# Shaping a nanobody interface on a MaoC-like protein

A surface that sets aromatic rings and exposed backbone beside basic side chains asks a binder to bury nonpolar groups while keeping polar ones satisfied. This was the problem posed by a site, formed largely of loops and strands, on a MaoC-like domain-containing protein from Mycobacteriales. All structures and outcomes here were computed, and binding was never measured.

Target sequence: MVTLACVHVEPTVVFAEDLRVGHEYQLGAHTVTEAELLDFARQWDPQGFHVDAEIAAAGAFGGLIASGIHTIAVFQRLAVRDVFDAWSVIAGRRLVEVAFLHPVRPDDTLTGSMVIDDIVFDDRARALVTGTAIMVNQKNRPVLRTVVELFVRSRS

Starting nanobody: QVQLQESGGGLVQAGGSLRLSCAASGSTFNIFRMGWYRQAPGKEREQVAGIDSDGYTSYADSVKGRFTISRDNDTVYLQMNSLKPEDTAVYYCAAYVPIDGTYLSHLEYWGQGTQVTVSS

Modelled complex:
Amino acid sequence: MVTLACVHVEPTVVFAEDLRVGHEYQLGAHTVTEAELLDFARQWDPQGFHVDAEIAAAGAFGGLIASGIHTIAVFQRLAVRDVFDAWSVIAGRRLVEVAFLHPVRPDDTLTGSMVIDDIVFDDRARALVTGTAIMVNQKNRPVLRTVVELFVRSRS
Amino acid sequence: QVQLQESGGGLVQAGGSLRLSCAASGSTFNIFRMGWYRQAPGKEREQVAGIDSDGYTSYADSVKGRFTISRDNDTVYLQMNSLKPEDTAVYYCAAYVPIDGTYLSHLEYWGQGTQVTVSS
């Protein structure tokens, strides 16, 4: 029967004790195409300057810009894919700060980083992890800063 | 507080060129976009061109290919080539500053305007 031996390579799960204050994580890239920008805004933030190129061109921004909520969603997608998926996450607690620093334009490529600011263990086998993330566009201009809190399981 | 000073306007014959400039002074560290607007007598003010602090540009259809906006820190320029009598207007510089660290709420600052007159 066992003509194929499976080596069980269990993914290493990161617990709160494995995290280090000051560790910087790199987030991968996401390109916000015009089609994606419009699809998101039509569903979730249908302001004229997000959904109508003529209105946007006539306004203060001179052209379409992405919803700020869309930029938060891009951060969350990349953070989950590149960082949190490996962690024993219980739940997000808060978006402590969200600052929209620069408009996101159609076809911008967003990348980012997140630094662990603080890890506080409690008596419920978990820690509150606080991190600060910065998203930048392809010209290295910051577009989003956010401070997030989440609970991560401890081993004990 | 931002103060804007335009210069470079004047009288020019059709087909000619002018270069406008606008210097921002005061609390300029957070200007995320500067631009040029124009207003002809009896008309609404319209956006001519704008430039973000990261270099993104936009132009009105009526000036594409003839006008070029550029920016050096807190000074913005408008190179106007192949001028037409229809370009005659007062040209205003604008600067946009975020409120509370967000561009979503912003203050608008305006220059006093500079006259451009294009004779036929």
């Amino acid at each position: 029967m066992v003509t194929l031996a499976c080596v069980h390579v269990e993914p290493t799960v990161v617990f709160a004790e494995d995290l280090r204050v000051g560790h910087e994580y790199q987030l991968g890239a996401h390109t916000v195409t015009e089609a994606e920008l419009l699809d998101f805004a039509r569903q979730w933030d249908p302001q004229g300057f997000h959904v109508d190129a003529e209105i946007a061109a006539a306004g203060a921004f001179g052209g379409l810009i992405a919803s700020g909520i869309h930029t938060i969603a891009v951060f969350q997608r990349l953070a989950v894919r590149d960082v949190f998926d490996a962690w024993s996450v219980i739940a997000g607690r808060r978006l402590v700060e969200v600052a929209f620093l620069h408009p996101v334009r159609p076809d911008d490529t967003l990348t980012g980083s997140m630094v662990i600011d603080d890890i506080v263990f409690d008596d419920r086998a978990r820690a509150l992890v606080t991190g600060t993330a910065i998203m930048v566009n392809q010209k290295n201009r910051p577009v989003l800063r956010t401070v997030v809190e989440l609970f991560v399981r401890s081993r004990s | 507080q931002v103060q804007l000073q335009e210069s470079g306007g004047g009288l020019v014959q059709a087909g000619g060129s002018l270069r406008l400039s606008c210097a921002a002074s005061g609390s300029t560290f957070n200007i995320f976009r500067m631009g040029w607007y124009r207003q002809a007598p009896g008309k609404e003010r319209e956006q001519v061109a704008g430039i973000d602090s990261d270099g993104y540009t936009s132009y009105a259809d009526s000036v594409k290919g003839r006008f070029t906006i550029s920016r050096d820190n807190d000074t913005v320029y408008l190179q106007m080539n192949s001028l037409k009598p229809e370009d005659t207007a007062v040209y205003y510089c604008a600067a946009y500053v975020p409120i509370d660290g967000t561009y979503l709420s912003h203050l608008e600052y305006w220059g006093q305007g500079t006259q451009v007159t294009v004779s036929s």

Numbering runs sequentially along each chain, without an antibody scheme. In the starting binder, CDR1 residue F32 rested against target F61 and P103. In CDR2, D52 formed a salt bridge with target R105, Y56 lay against that arginine, and D54 hydrogen-bonded to target H102 and N137. In CDR3, Y103 contacted target F61 and F100 through P103, with a backbone hydrogen bond to F100. A script chose each round's edits and applied them to the incumbent, the best design so far.

## Round 1

Judged against the incumbent, D54->T with Y103->W conferred greatly diminished predicted binding. The edits removed a hydrogen-bonding carboxylate from CDR2 and enlarged a closely packed ring in CDR3. The variant could not be placed reliably on the target, so no new contacts were available to explain the loss.

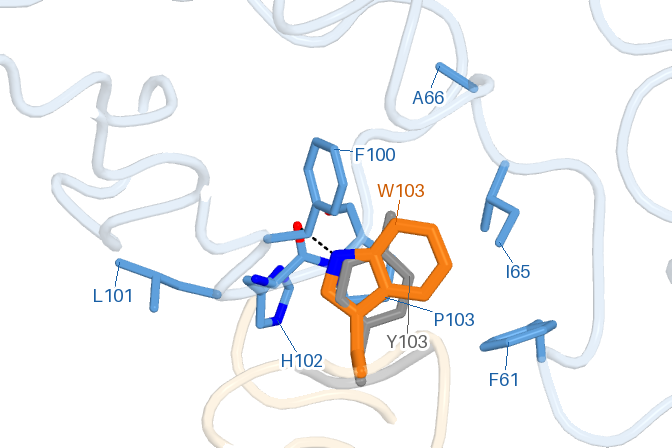
Y103->W is shown near target F61, F100 and P103, with the old side chain gray, the new one orange and target residues blue. In every panel, a dashed line is a polar contact in that particular model; only those that persist from model to model count as bonds in the text.

## Round 2

The F32->G and D52->V edits were predicted to hurt binding severely. Glycine removed the ring that had met target F61 and P103, and valine could not pair with the charge of target R105. Either loss could have mattered, but no dependable complex emerged.

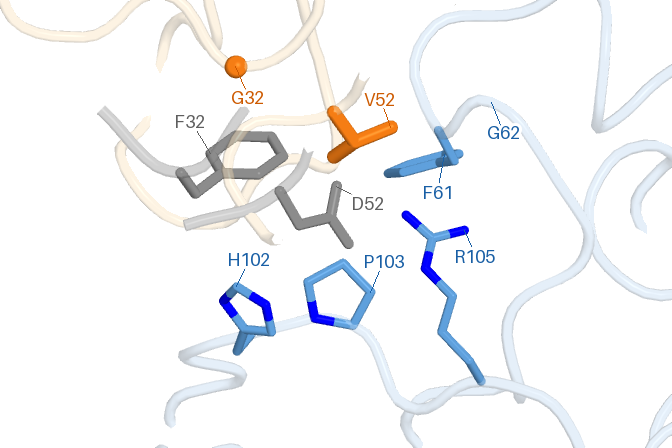
D52->V and F32->G are shown with target F61, P103 and R105.

## Round 3

For D54->L with Y56->I, the computed verdict was strongly unfavorable. Aliphatic side chains replaced the CDR2 carboxylate bonded to target H102 and N137 and the ring beside target R105. The binding arrangement was again uncertain, and the starting design remained the incumbent.

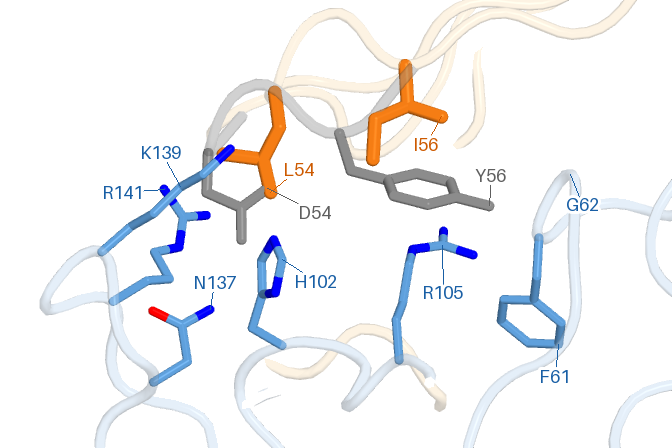
D54->L and Y56->I are shown with target H102, R105 and N137.

## Round 4

With F32->M and G101->D, the model expected binding to rise. Methionine preserved the contacts with target F61 and P103. In CDR3, where glycine had only grazed the surface, D101 settled against target L101 and formed a salt bridge with target R145. That charge pair was a plausible source of the gain, although the edits were not separated. Both were carried forward.

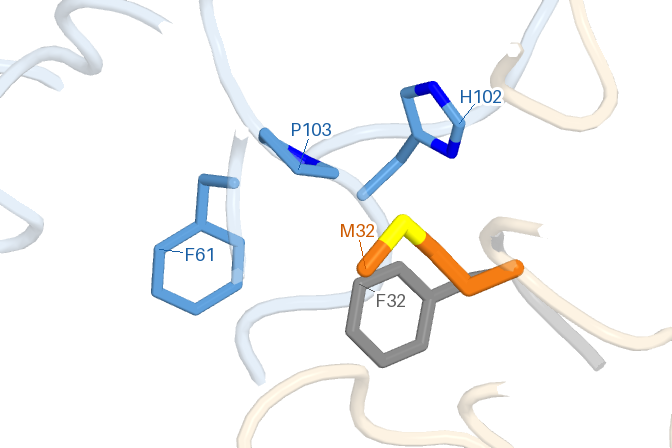
F32->M is shown with target F61, H102 and P103.

## Round 5

The predicted outcome of Y56->W was a gain of affinity. Tyrosine had rested on target R105, whereas tryptophan also reached target G62, which binder S58 ceased to pack against. The broader indole probably covered the arginine and the neighboring loop better, and its electron-rich face is generally well suited to a cation. The edit was kept.

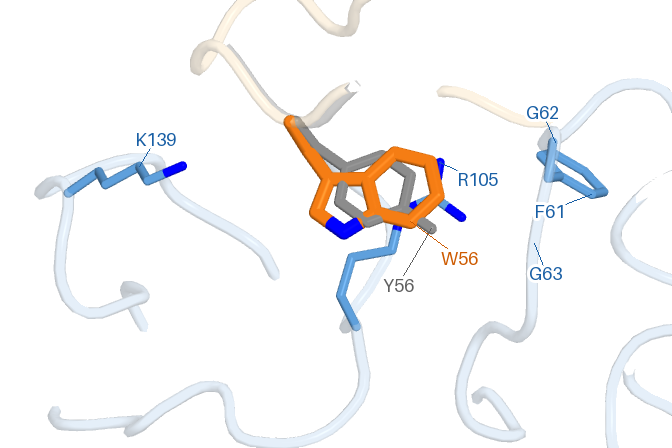
Y56->W is shown with target G62 and R105.

## Round 6

Relative to the incumbent, W56->F with Y96->S conferred much weaker modelled binding. Phenylalanine still met target G62 and R105, but serine in CDR3 lost the contact that Y96 had made with target A60. Both edits reduced aromatic surface, so either could have contributed, and neither was retained.

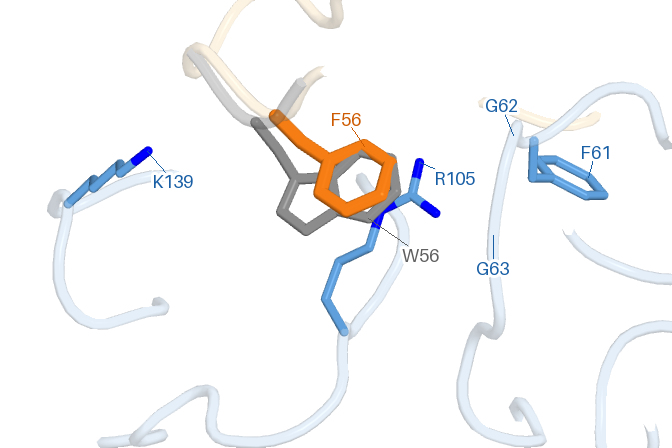
W56->F is shown with target G62 and R105.

## Round 7

The D54->T and Y103->W edits, now applied to the current incumbent, were predicted to hurt binding badly. Threonine kept the backbone hydrogen bond to target K139 but lost the bonds to target H102 and N137. Tryptophan retained target F61, H102 and P103 while losing target I65, F100 and L101, including the backbone bond. The larger ring apparently fitted less well, though its effect could not be separated from that of threonine.

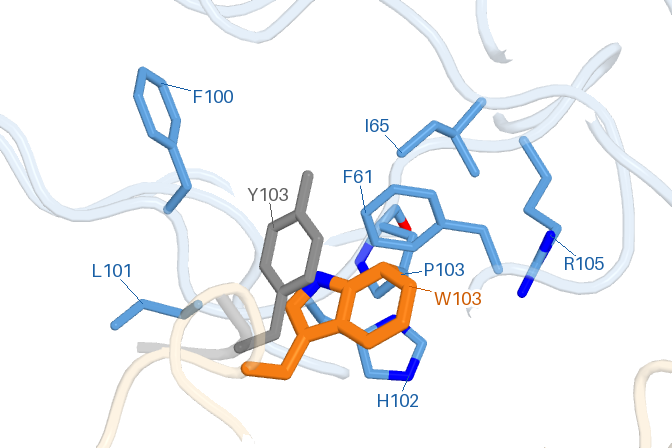
Y103->W is shown with target F61, I65, F100 and P103.

## Round 8

For the reversions M32->F and W56->Y, the computed verdict was unfavorable. Phenylalanine added a contact with target H102, while tyrosine kept target R105 but gave up target G62. The result agreed with the preference for tryptophan in round 5 and left the better choice at binder position 32 unresolved.

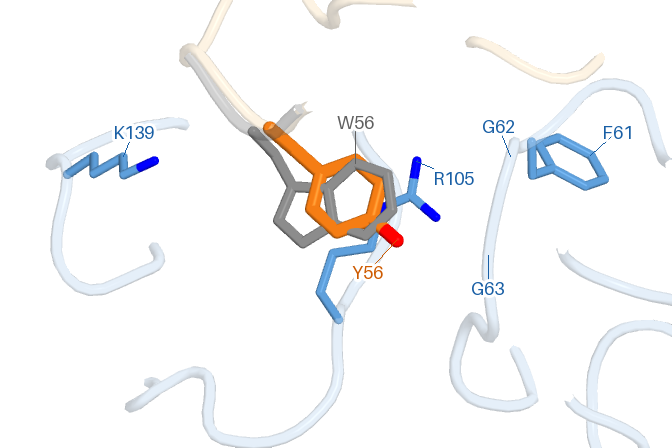
W56->Y is shown with target G62 and R105.

## Round 9

For G55->E, the model expected binding to hold roughly steady. Both residues at this CDR2 position only brushed target K139, and the added carboxylate formed no salt bridge. Mere proximity to a lysine seemed insufficient, and the design from round 5 remained the incumbent.

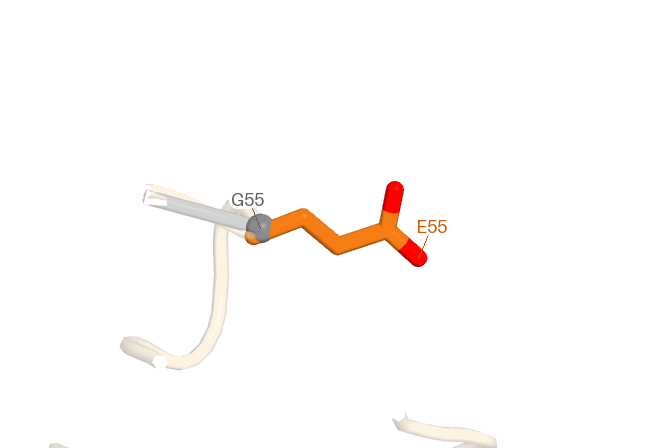
G55->E is shown with no target residue close enough to be drawn.

## Round 10

S53->D with L104->A yielded a predicted gain of affinity. In CDR2, serine's backbone hydrogen bond to target R141 gave way to a salt bridge, and D53 also bonded to target H102, which binder D54 released. In CDR3, alanine abandoned leucine's contact with target F61, and binder M32 lost its packing there too. The new charge pair may have outweighed these losses, but neither edit was tested alone. Both entered the incumbent.

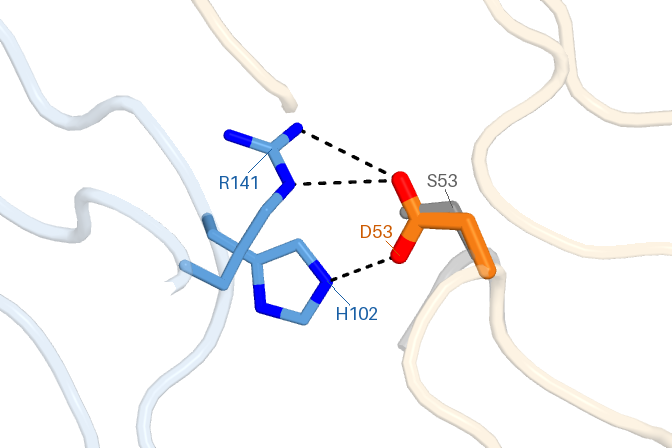
S53->D is shown with target H102 and R141.

## Round 11

Compared with the incumbent, D53->R with Y103->L conferred sharply diminished predicted binding. Arginine lost the hydrogen bond to target H102 and put a positive charge beside target R141, presumably turning attraction into repulsion. Leucine preserved the backbone bond and the contacts along target F100 through P103, but no longer reached target F61 or I65. Both edits were discarded.

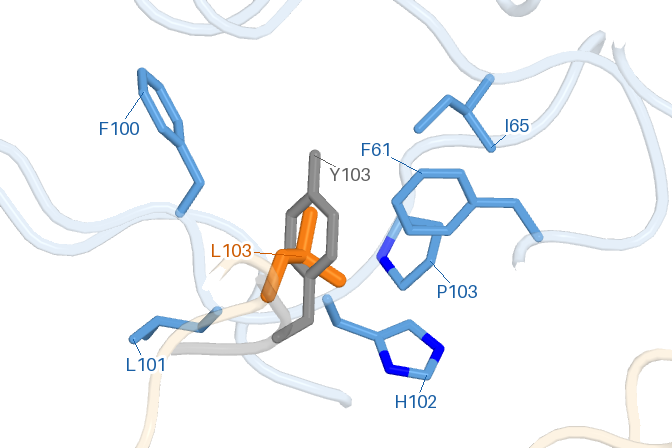
Y103->L is shown with target F61, I65, F100 and P103.

## Round 12

The R33->L and T102->N edits were expected to hurt binding greatly. In CDR1, leucine stayed against target F61 and removed a like charge from beside target R105. In CDR3, asparagine, like threonine, made only glancing contact near target F100. These contacts did not explain the loss, and the incumbent stood.

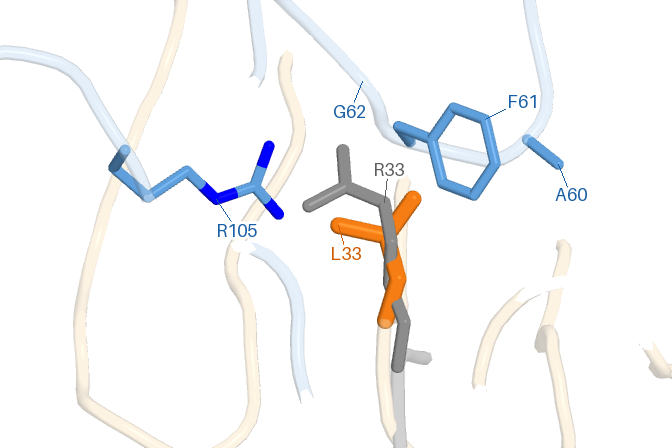
R33->L is shown with target A60, F61 and R105.

## Round 13

On F29->S with H106->Y, the modelled verdict was favorable. Histidine in CDR3 had contacted target F61, and tyrosine extended that coverage to target A60, although binder M32 loosened from target P103. Binder position 29, in CDR1, had no stable target contact before or after. Tyrosine thus offered the more direct explanation, but an indirect effect of serine remained possible. Both edits were kept.

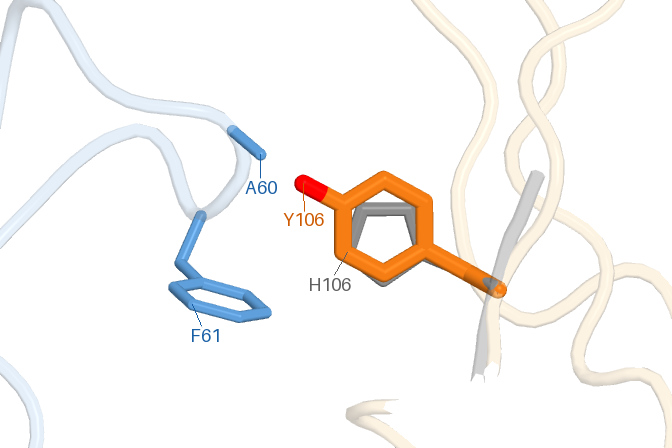
H106->Y is shown with target A60 and F61.

## Round 14

For W56->R, the model expected binding to fall steeply. Arginine gained a salt bridge with target D108 and a hydrogen bond to the backbone of target P106, but lost target G62 and brought its charge close to target R105. The new polar contacts apparently could not compensate for replacing an aromatic face with a second cation, and tryptophan stayed.

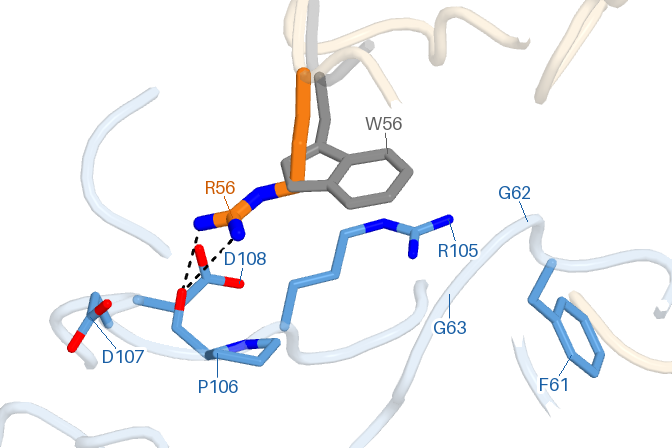
W56->R is shown with target G62, R105, P106 and D108.

## Round 15

The predicted outcome of M32->Y with D54->E was a large loss of affinity. Where methionine had made only light contact, tyrosine lay against target H102 and P103 and bonded to target R105. Glutamate kept the bond to target N137 and gained one to target H102, but ceased packing against target K139 and R141. Binder D53 lost target H102, binder Y106 lost target F61, and binder D61 approached the like-charged target E54. The local gains seemed to come at the expense of the wider interface.

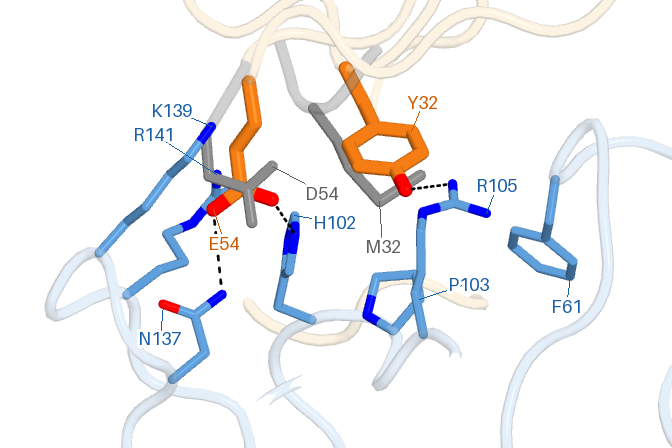
D54->E and M32->Y are shown with target H102, P103, R105 and N137.

## Round 16

Judged against the incumbent, still that of round 13, D101->M with Y103->W conferred far weaker predicted binding. Methionine forfeited the salt bridge with target R145. Tryptophan kept the backbone bond to target F100 this time, yet again lost packing against target I65, F100 and L101. Every variant carrying W103 had fared poorly, although always alongside another edit.

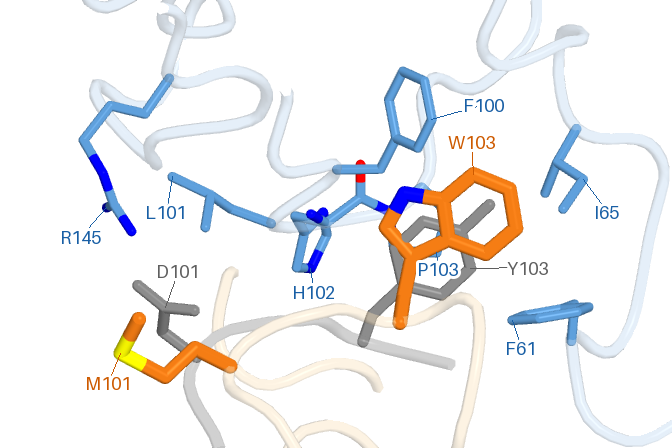
Y103->W and D101->M are shown with target F61, I65, F100, L101 and R145.

## Round 17

The D52->E edit was predicted to hurt binding severely. The salt bridge with target R105 survived, and binder D54 gained one with target K139. However, binder D53, D54 and Y96 lost their respective contacts with target H102, N137 and A60. A single extra methylene probably shifted the binder's seating, suggesting that side-chain length mattered even when charge was conserved.

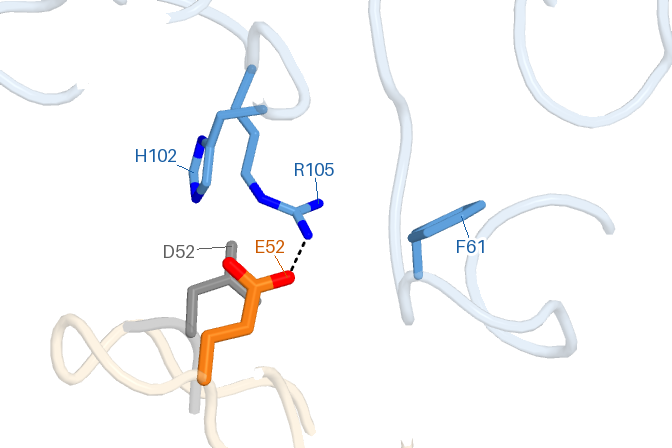
D52->E is shown with target F61, H102 and R105.

## Round 18

For D52->T with W56->A, the computed verdict was strongly unfavorable. Target R105 lost both its salt bridge and its aromatic cover, and binder D54 lost its bond to target N137. Binder R33 formed new hydrogen bonds to the backbone of target A57 and G59, which apparently did not compensate. Neither edit was adopted.

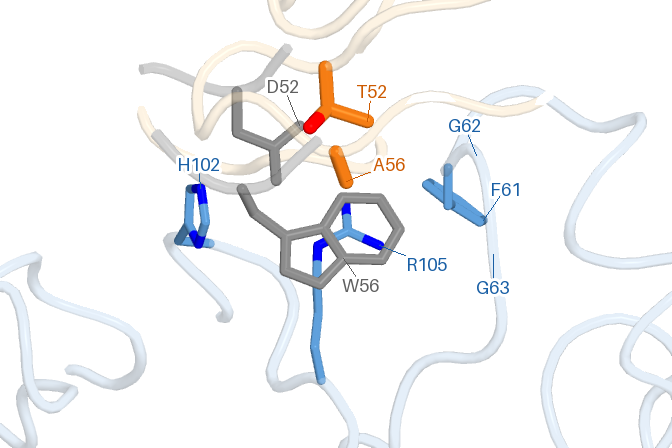
D52->T and W56->A are shown with target F61, G62 and R105.

## The final design and the target's preferences

The best design overall arose in round 13 and was predicted to bind far better than the start, with a confidently modelled interface. It carried F29->S, F32->M, S53->D, Y56->W, G101->D, L104->A and H106->Y.

Final nanobody: QVQLQESGGGLVQAGGSLRLSCAASGSTSNIMRMGWYRQAPGKEREQVAGIDDDGWTSYADSVKGRFTISRDNDTVYLQMNSLKPEDTAVYYCAAYVPIDDTYASYLEYWGQGTQVTVSS

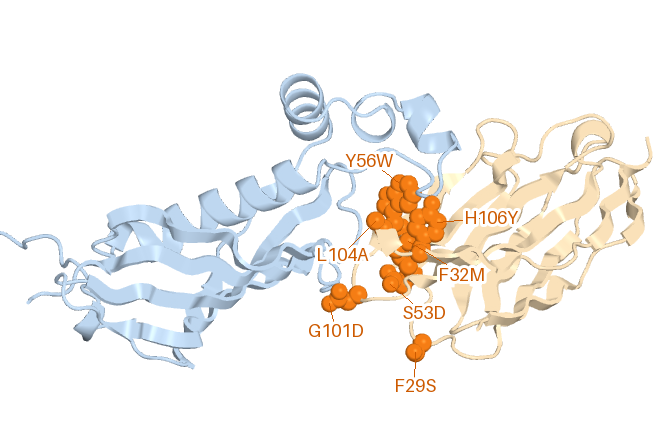
The final complex is shown with the target pale blue, the binder pale orange and side chains that differ from the start as orange spheres.

The predictions favored short acidic side chains facing the target's basic and polar groups. Binder D52 paired with target R105, D53 with target R141 and H102, D54 with target N137, and D101 with target R145. They also favored aromatic residues matched to their surroundings: W56 across target G62 and R105, Y103 against target F61, I65 and F100 through P103, Y96 on target A60, and Y106 on target A60 and F61.

The evidence was firmest at binder positions 52 and 56, where single edits favored aspartate over glutamate and tryptophan over tyrosine or arginine. Paired edits argued more tentatively for preserving binder D54 and Y103. Overall, the predictions disfavored adding positive charge beside target R105 or R141, shrinking the aromatic contacts, and assuming that a larger residue of similar chemistry would fit the same place.